Client: A tryptophan sits in a loop beside the mostly helical site on my target, a group-specific protein from Bacillus.

The target sequence is: MTTPQELRALADDKKKMEGDIFASSMIKEIEIEMIEKANAGNYELKIQANSGLNRDNWLTEPHLYNALISKLKNSGFEISHSDDMRDGTYMIIKW

My starting minibinder, of 64 residues, is: SNLAERLVREAVSDIFSIAVSYVEKGGLTKEEVLETLRKVIRNKRVYRRAKRELEEYFRERGLN

Backbone model:
Amino acid sequence: MTTPQELRALADDKKKMEGDIFASSMIKEIEIEMIEKANAGNYELKIQANSGLNRDNWLTEPHLYNALISKLKNSGFEISHSDDMRDGTYMIIKW
Amino acid sequence: SNLAERLVREAVSDIFSIAVSYVEKGGLTKEEVLETLRKVIRNKRVYRRAKRELEEYFRERGLN
Repeated sequence: MTTPQELRALADDKKKMEGDIFASSMIKEIEIEMIEKANAGNYELKIQANSGLNRDNWLTEPHLYNALISKLKNSGFEISHSDDMRDGTYMIIKW
Repeated sequence: SNLAERLVREAVSDIFSIAVSYVEKGGLTKEEVLETLRKVIRNKRVYRRAKRELEEYFRERGLN
């Protein structure tokens, strides 16, 4: 009989795949925006809840935004993220 | 623009590698992987091209 631990591992693997695929696509859209900000002399990009970059509310989906954050941090960026009703929903990427 | 096209190609290449790995090593069916692409890729150009390349890969290898 499949154990609870085995079922949890299957779900985790699915979430991992979703996050990896999502981040591989989204990071390229973010890169375009980051280059535009850098060309304008800025050192950060803020992605707010109403941004076209957040069009499917991934800022509130942990397995998606954590995968993206990991890729950005591995590339050397500083990341601030909030999905708190008090502070609002946003991500700030700094360089 | 050339930058946007390059970034689409890079995204497609990365997604292709990830998807093939999950089919070959993770035991997922092609339908499960293609549904995941549909679910989490929001850029239409990236989605359509990744889907096309994966369908060709699956057909060439007879993978399920």

How do they fit together?

Consultant: Every structure and outcome here is a computed prediction, with no measurement behind it. The binder's first helix runs along the target from I35 to M17. Its second helix covers target E18 and I21, and the following loop reaches target D56. Each mutant adds swaps to the best binder so far, the template.

Client: Is A11→T + I15→V + R42→K good or bad for binding?

Consultant: Bad, by prediction. In the first helix, T11 gains contact with target S25, but the shorter V15 only grazes target I21 and S25, where isoleucine rests firmly. In the loop, K42 keeps the salt bridge to target D56 and adds contacts with target F22, M26 and R55. Lost hydrophobic packing may outweigh those gains. The starting design remains the template.

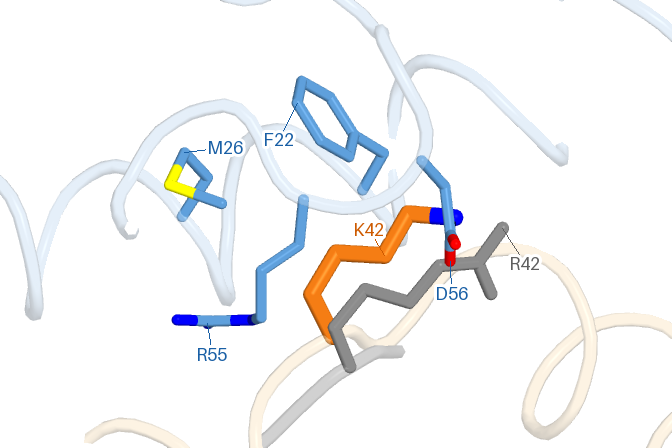
R42→K, with the old side chain gray, the new one orange, and target F22, M26, R55 and D56 blue. Only one of the repeated predictions is pictured each time, with dashes for its possible hydrogen bonds; the discussion ignores those that don't recur across predictions.

Client: Is L7→K + I41→V + R42→Y predicted to strengthen or weaken binding?

Consultant: It is predicted to strengthen it, and this becomes the template. Like leucine, K7 in the first helix lies against target K28, E31 and I32, but it adds a salt bridge to E31, despite K28's nearby positive charge. In the loop, V41 largely withdraws from target I21, while Y42 trades the salt bridge for packing against target F22, D56 and W58. No single swap can take the credit.

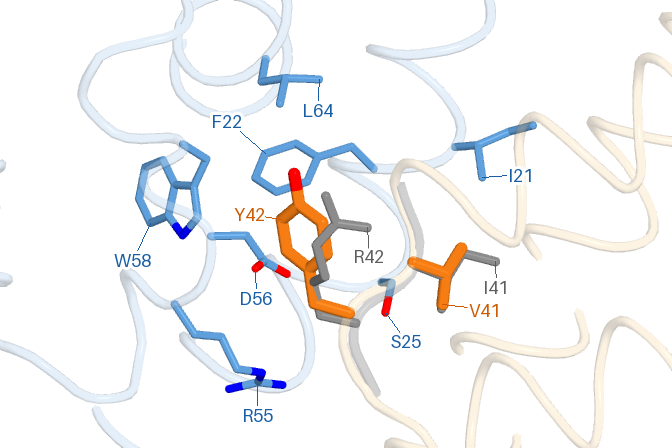
R42→Y and I41→V beside target I21, F22, D56 and W58.

Client: Does K7→F + N64→S make a better binder?

Consultant: No, the prediction is a worse one, so neither swap stays. F7 rests on target K28, E29 and I32 but cannot form the salt bridge to target E31. Position 64, at the binder's tail, has no lasting contact either way, so the lost charge pair is the likelier cause.

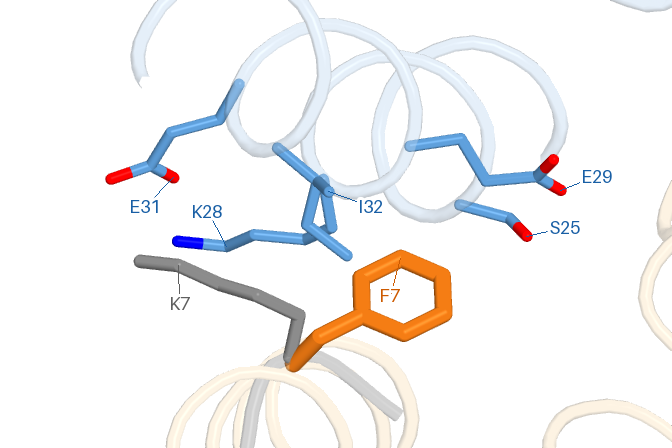
K7→F among target K28, E29, E31 and I32.

Client: Would A11→E + D14→Q + L28→Y help or hurt?

Consultant: Neither, really, as modelled, and the template stands. E11 hydrogen-bonds to target S25, Q14 to the backbone of target S24, and Y28, in a loop, to the backbone of target D13 and K14. However, E11 approaches the like-charged target E29, and binder K7 and E10 lose some packing. The gains and costs may cancel.

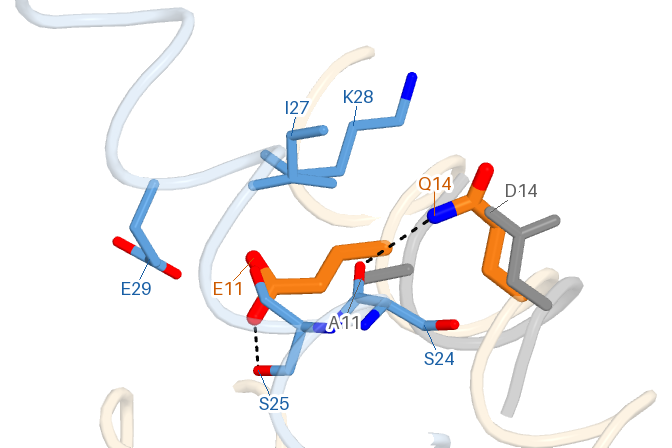
A11→E and D14→Q facing target S24, S25, K28 and E29.

Client: Good or bad for binding: E10→Q + T36→Q?

Consultant: Very bad, the prediction says, and both are dropped. Q10, in the first helix, replaces a salt bridge to target K28 with a hydrogen bond. Q36, in the second, hydrogen-bonds to target E18 instead of K14 and loses contact with target I21. The missing charge could matter, as could a longer polar side chain beside a hydrophobic patch.

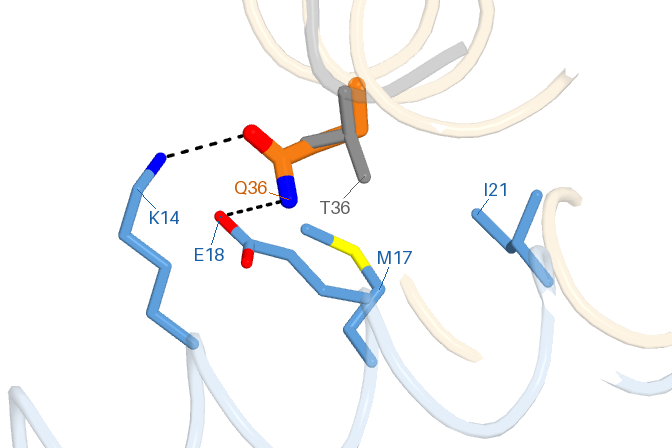
T36→Q beside target K14, M17, E18 and I21.

Client: Should V41→Y + N43→K strengthen or weaken binding?

Consultant: It is predicted to weaken it greatly, and the mutant cannot be placed reliably. In the template's loop, V41 skims target I21 and S25, and N43 leans on target E29. Tyrosine may be too bulky there, but there are no new contacts to confirm that.

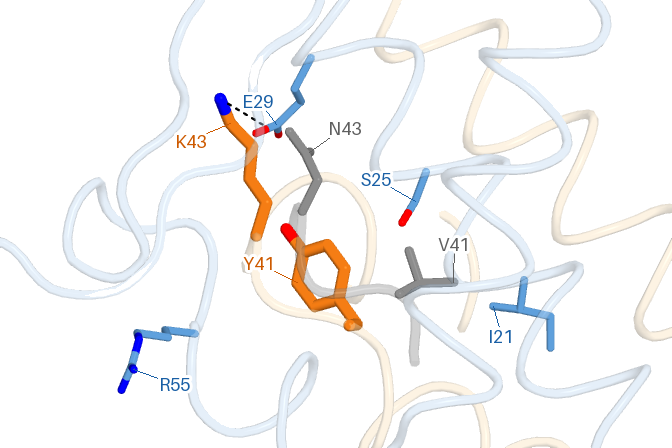
N43→K and V41→Y with target I21, S25, E29 and R55.

Client: Does L3→S + D14→E improve the binder?

Consultant: No, it is computed to be far worse. E14, midway along the first helix, gains a hydrogen bond to target S24 and a salt bridge to target K71. Near the helix's start, serine loses leucine's hold on target I32 and I35. The added polar contacts apparently cannot replace that hydrophobic cover.

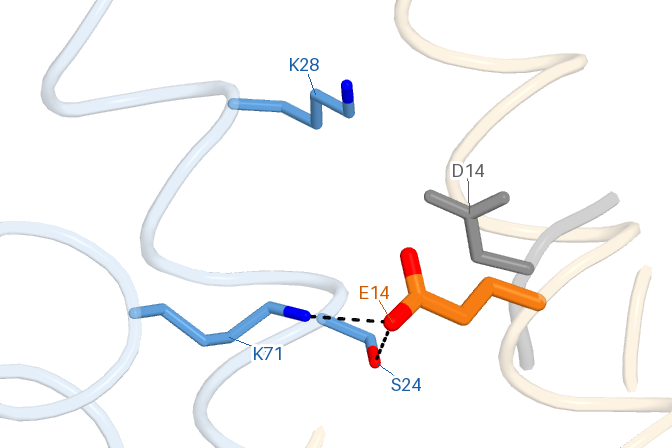
D14→E near target S24, K28 and K71.

Client: Would E10→Y + Y22→I help or hurt the interaction?

Consultant: It is expected to hurt badly, and no dependable bound arrangement emerges. In the template, E10 pairs with target K28, while Y22, further along the first helix, lies on target M17 and hydrogen-bonds to target D20. The replacements lack that charge and that hydroxyl, respectively, so either could be responsible.

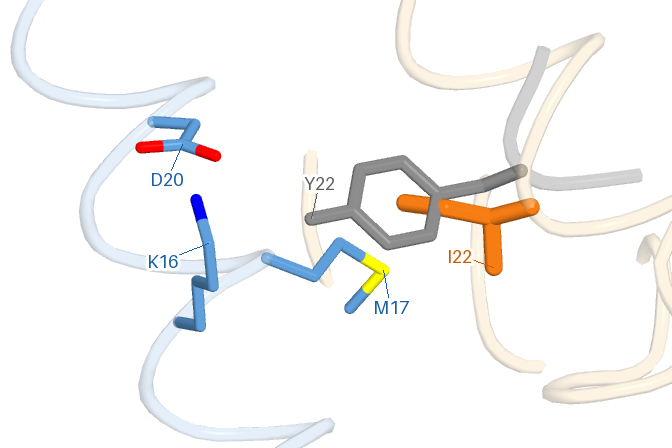
Y22→I next to target K16, M17 and D20.

Client: Is A4→V + I15→Q + Y42→R good or bad?

Consultant: Very bad in the prediction, which leaves the binder's position uncertain. In the template, A4 hardly reaches target I32, I15 sits on target I21, and Y42 meets target F22, D56 and W58. Polar glutamine against I21 is a plausible problem, though the swaps cannot be separated.

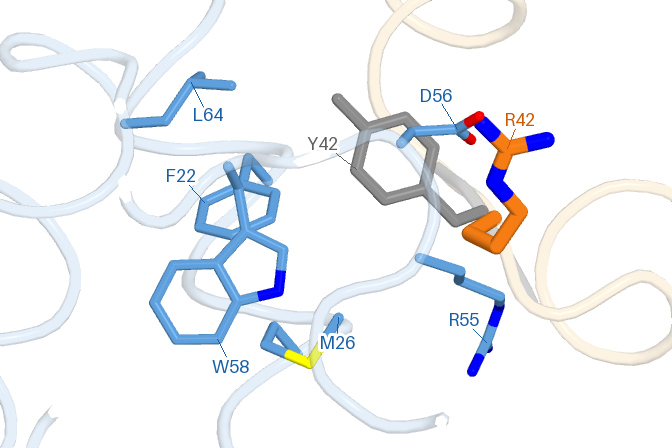
Y42→R, with the mutant laid onto the template's pose, near target F22, D56 and W58.

Client: Is A4→L + V46→L expected to strengthen or weaken binding?

Consultant: Predicted binding weakens sharply. L4 now presses on target I32, and L46, in the third helix, on target S25. Meanwhile, binder L3, E10 and I15 lose packing against target I32, K28 and I21, respectively. Extra bulk at the edges may lever the first helix out of place.

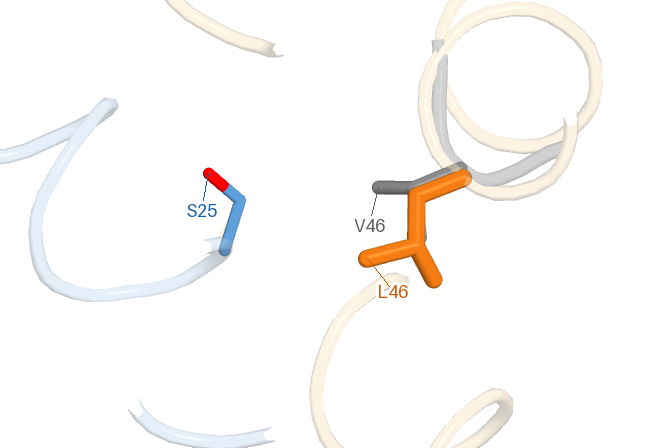
V46→L beside target S25.

Client: Does I15→H + T36→Y give a better binder?

Consultant: No, a much worse one by prediction, with no trustworthy placement. In the template, both I15 and T36 touch target I21, and T36 also contacts target K14, M17 and E18. A polar ring at 15 and a large one at 36 may fit this patch poorly.

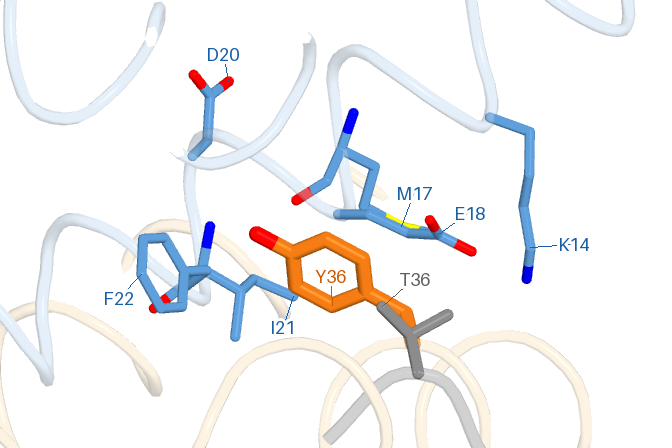
T36→Y, with the mutant laid onto the template's pose, near target K14, M17, E18 and I21.

Client: Would G26→K + T36→V help or hurt?

Consultant: It is predicted to help, and both swaps enter the template. At the end of the first helix, where glycine has no stable contact, K26 forms a salt bridge to target D13. V36 gives up threonine's hydrogen bond but nestles against target K14, M17 and E18, and binder V33 now reaches M17 too. The new charge pair, a nonpolar side chain of threonine's size, or both could explain the gain.

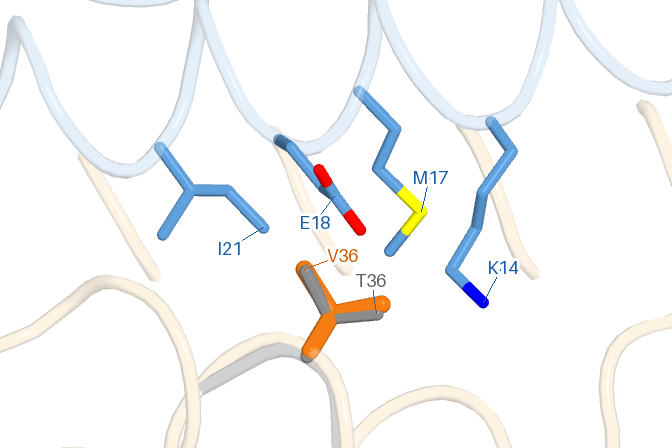
T36→V among target K14, M17, E18 and I21.

Client: Good or bad: K26→G + Y42→R + N43→S?

Consultant: Very bad, as computed, and the binder sits quite differently. Position 26 loses its salt bridge to target D13, and its backbone bonds to target S25 instead. Position 42 leaves target F22 and D56 to pair with D13, which S43 also brushes. Removing one positive charge and adding another may favor this rearrangement. The template is unchanged.

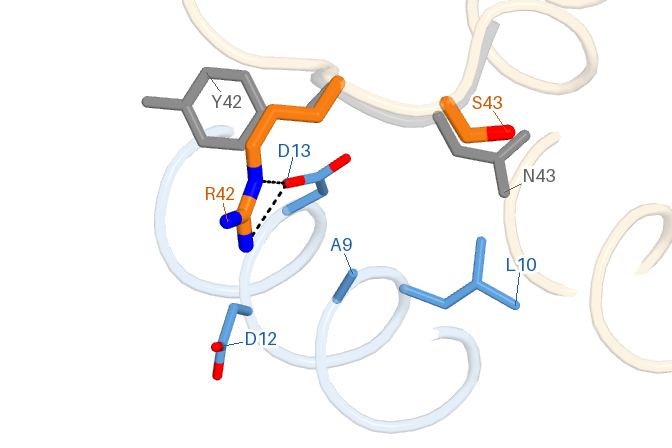
Y42→R and N43→S, with the old binder laid onto the new pose, near target A9, L10, D12 and D13.

Client: Should V36→M + V41→W strengthen or weaken binding?

Consultant: It is predicted to weaken it severely, and no convincing complex forms. The template's V36 fits against target K14, M17 and E18, while V41 lies just off target I21 and S25. Both replacements are larger, so crowding is a reasonable inference, consistent with the earlier bulky swaps at these positions.

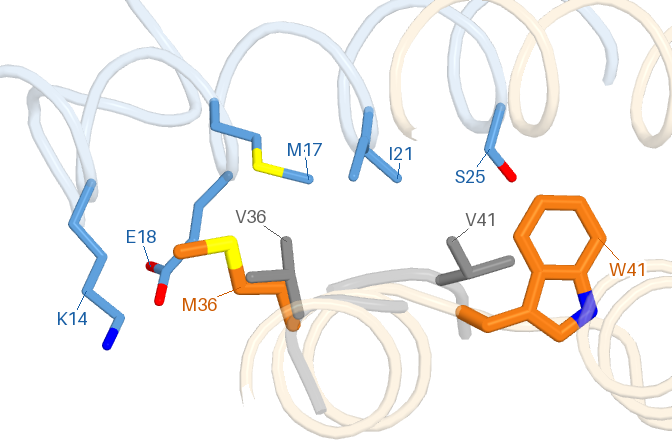
V36→M and V41→W with target K14, M17, E18, I21 and S25.

Client: Does V41→I + Y42→R make it a better binder?

Consultant: No, predicted binding is about the same, so the template stays. I41 regains contact with target I21, and R42 exchanges packing on target F22 for a salt bridge to target D56. Restoring these starting residues together costs little, which hints that K7 matters in the earlier gain, although the surrounding sequence now differs.

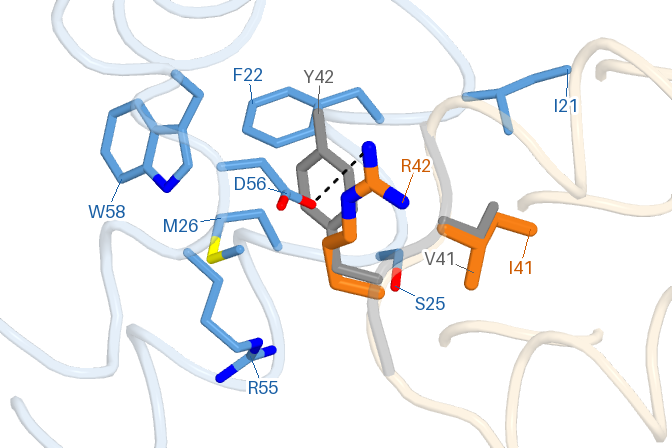
Y42→R and V41→I near target I21, F22, S25 and D56.

Client: Would K7→F + Y42→R help or hurt?

Consultant: Hurt, according to the prediction. F7 lies against target E31, I32 and I35 without lysine's salt bridge, and binder L3 loses contact with I32. R42 moves from target F22 and D56 to target M26. Both mutants carrying F7 fare worse, which points toward the charge pair, though the loop may contribute here.

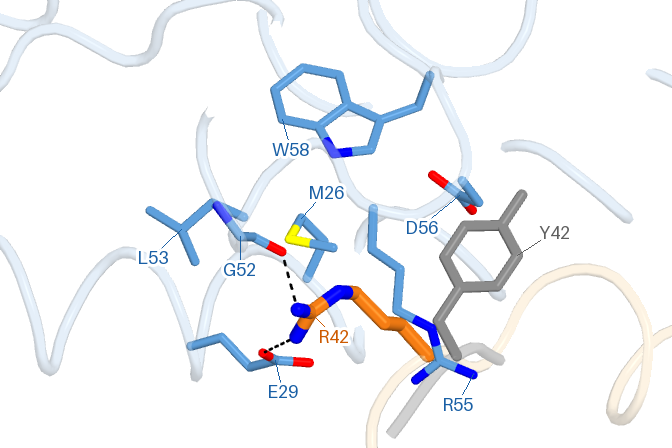
Y42→R near target M26, R55, D56 and W58.

Client: Which design comes out best overall?

Consultant: The one carrying L7→K + G26→K + T36→V + I41→V + R42→Y. It is predicted to bind far better than the start, with a confidently modelled interface.

Its sequence is: SNLAERKVREAVSDIFSIAVSYVEKKGLTKEEVLEVLRKVVYNKRVYRRAKRELEEYFRERGLN

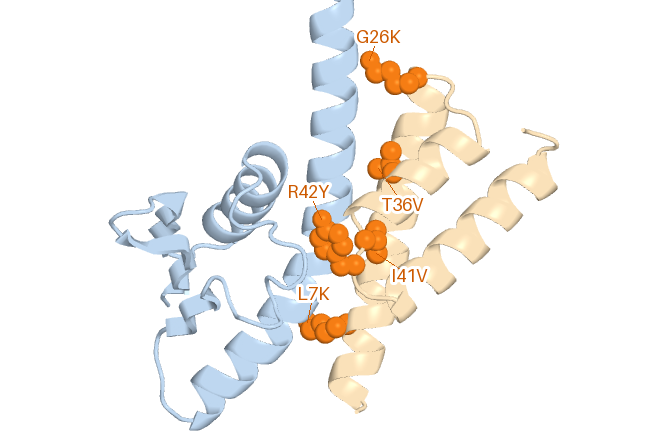
The whole final complex, with the target pale blue, the binder pale orange, and side chains that differ from the start as orange spheres.

Client: So what does this target want from a binder?

Consultant: The predictions favor a hydrophobic center with matched charges around it, though the swaps come in groups and individual roles are inferred. Binder I15, L37 and V40 cover target I21. Binder Y22, L28, V33 and a compact V36 surround target M17, and L3 covers target I32 and I35.

Around these, the favored charge pairs are binder K7 with target E31, binder E10 with target K28, binder K26 with target D13, and binder K39 with target E18. At binder positions 41 and 42, valine with tyrosine serves about as well as isoleucine with arginine.

The predictions disfavor mutants with bulky side chains at binder positions 36 or 41, enlargement of 4 and 46 together, smaller or polar residues at 3 or 15, or loss of the charges at 7 or 10. New contacts seem to offer little when they displace established ones.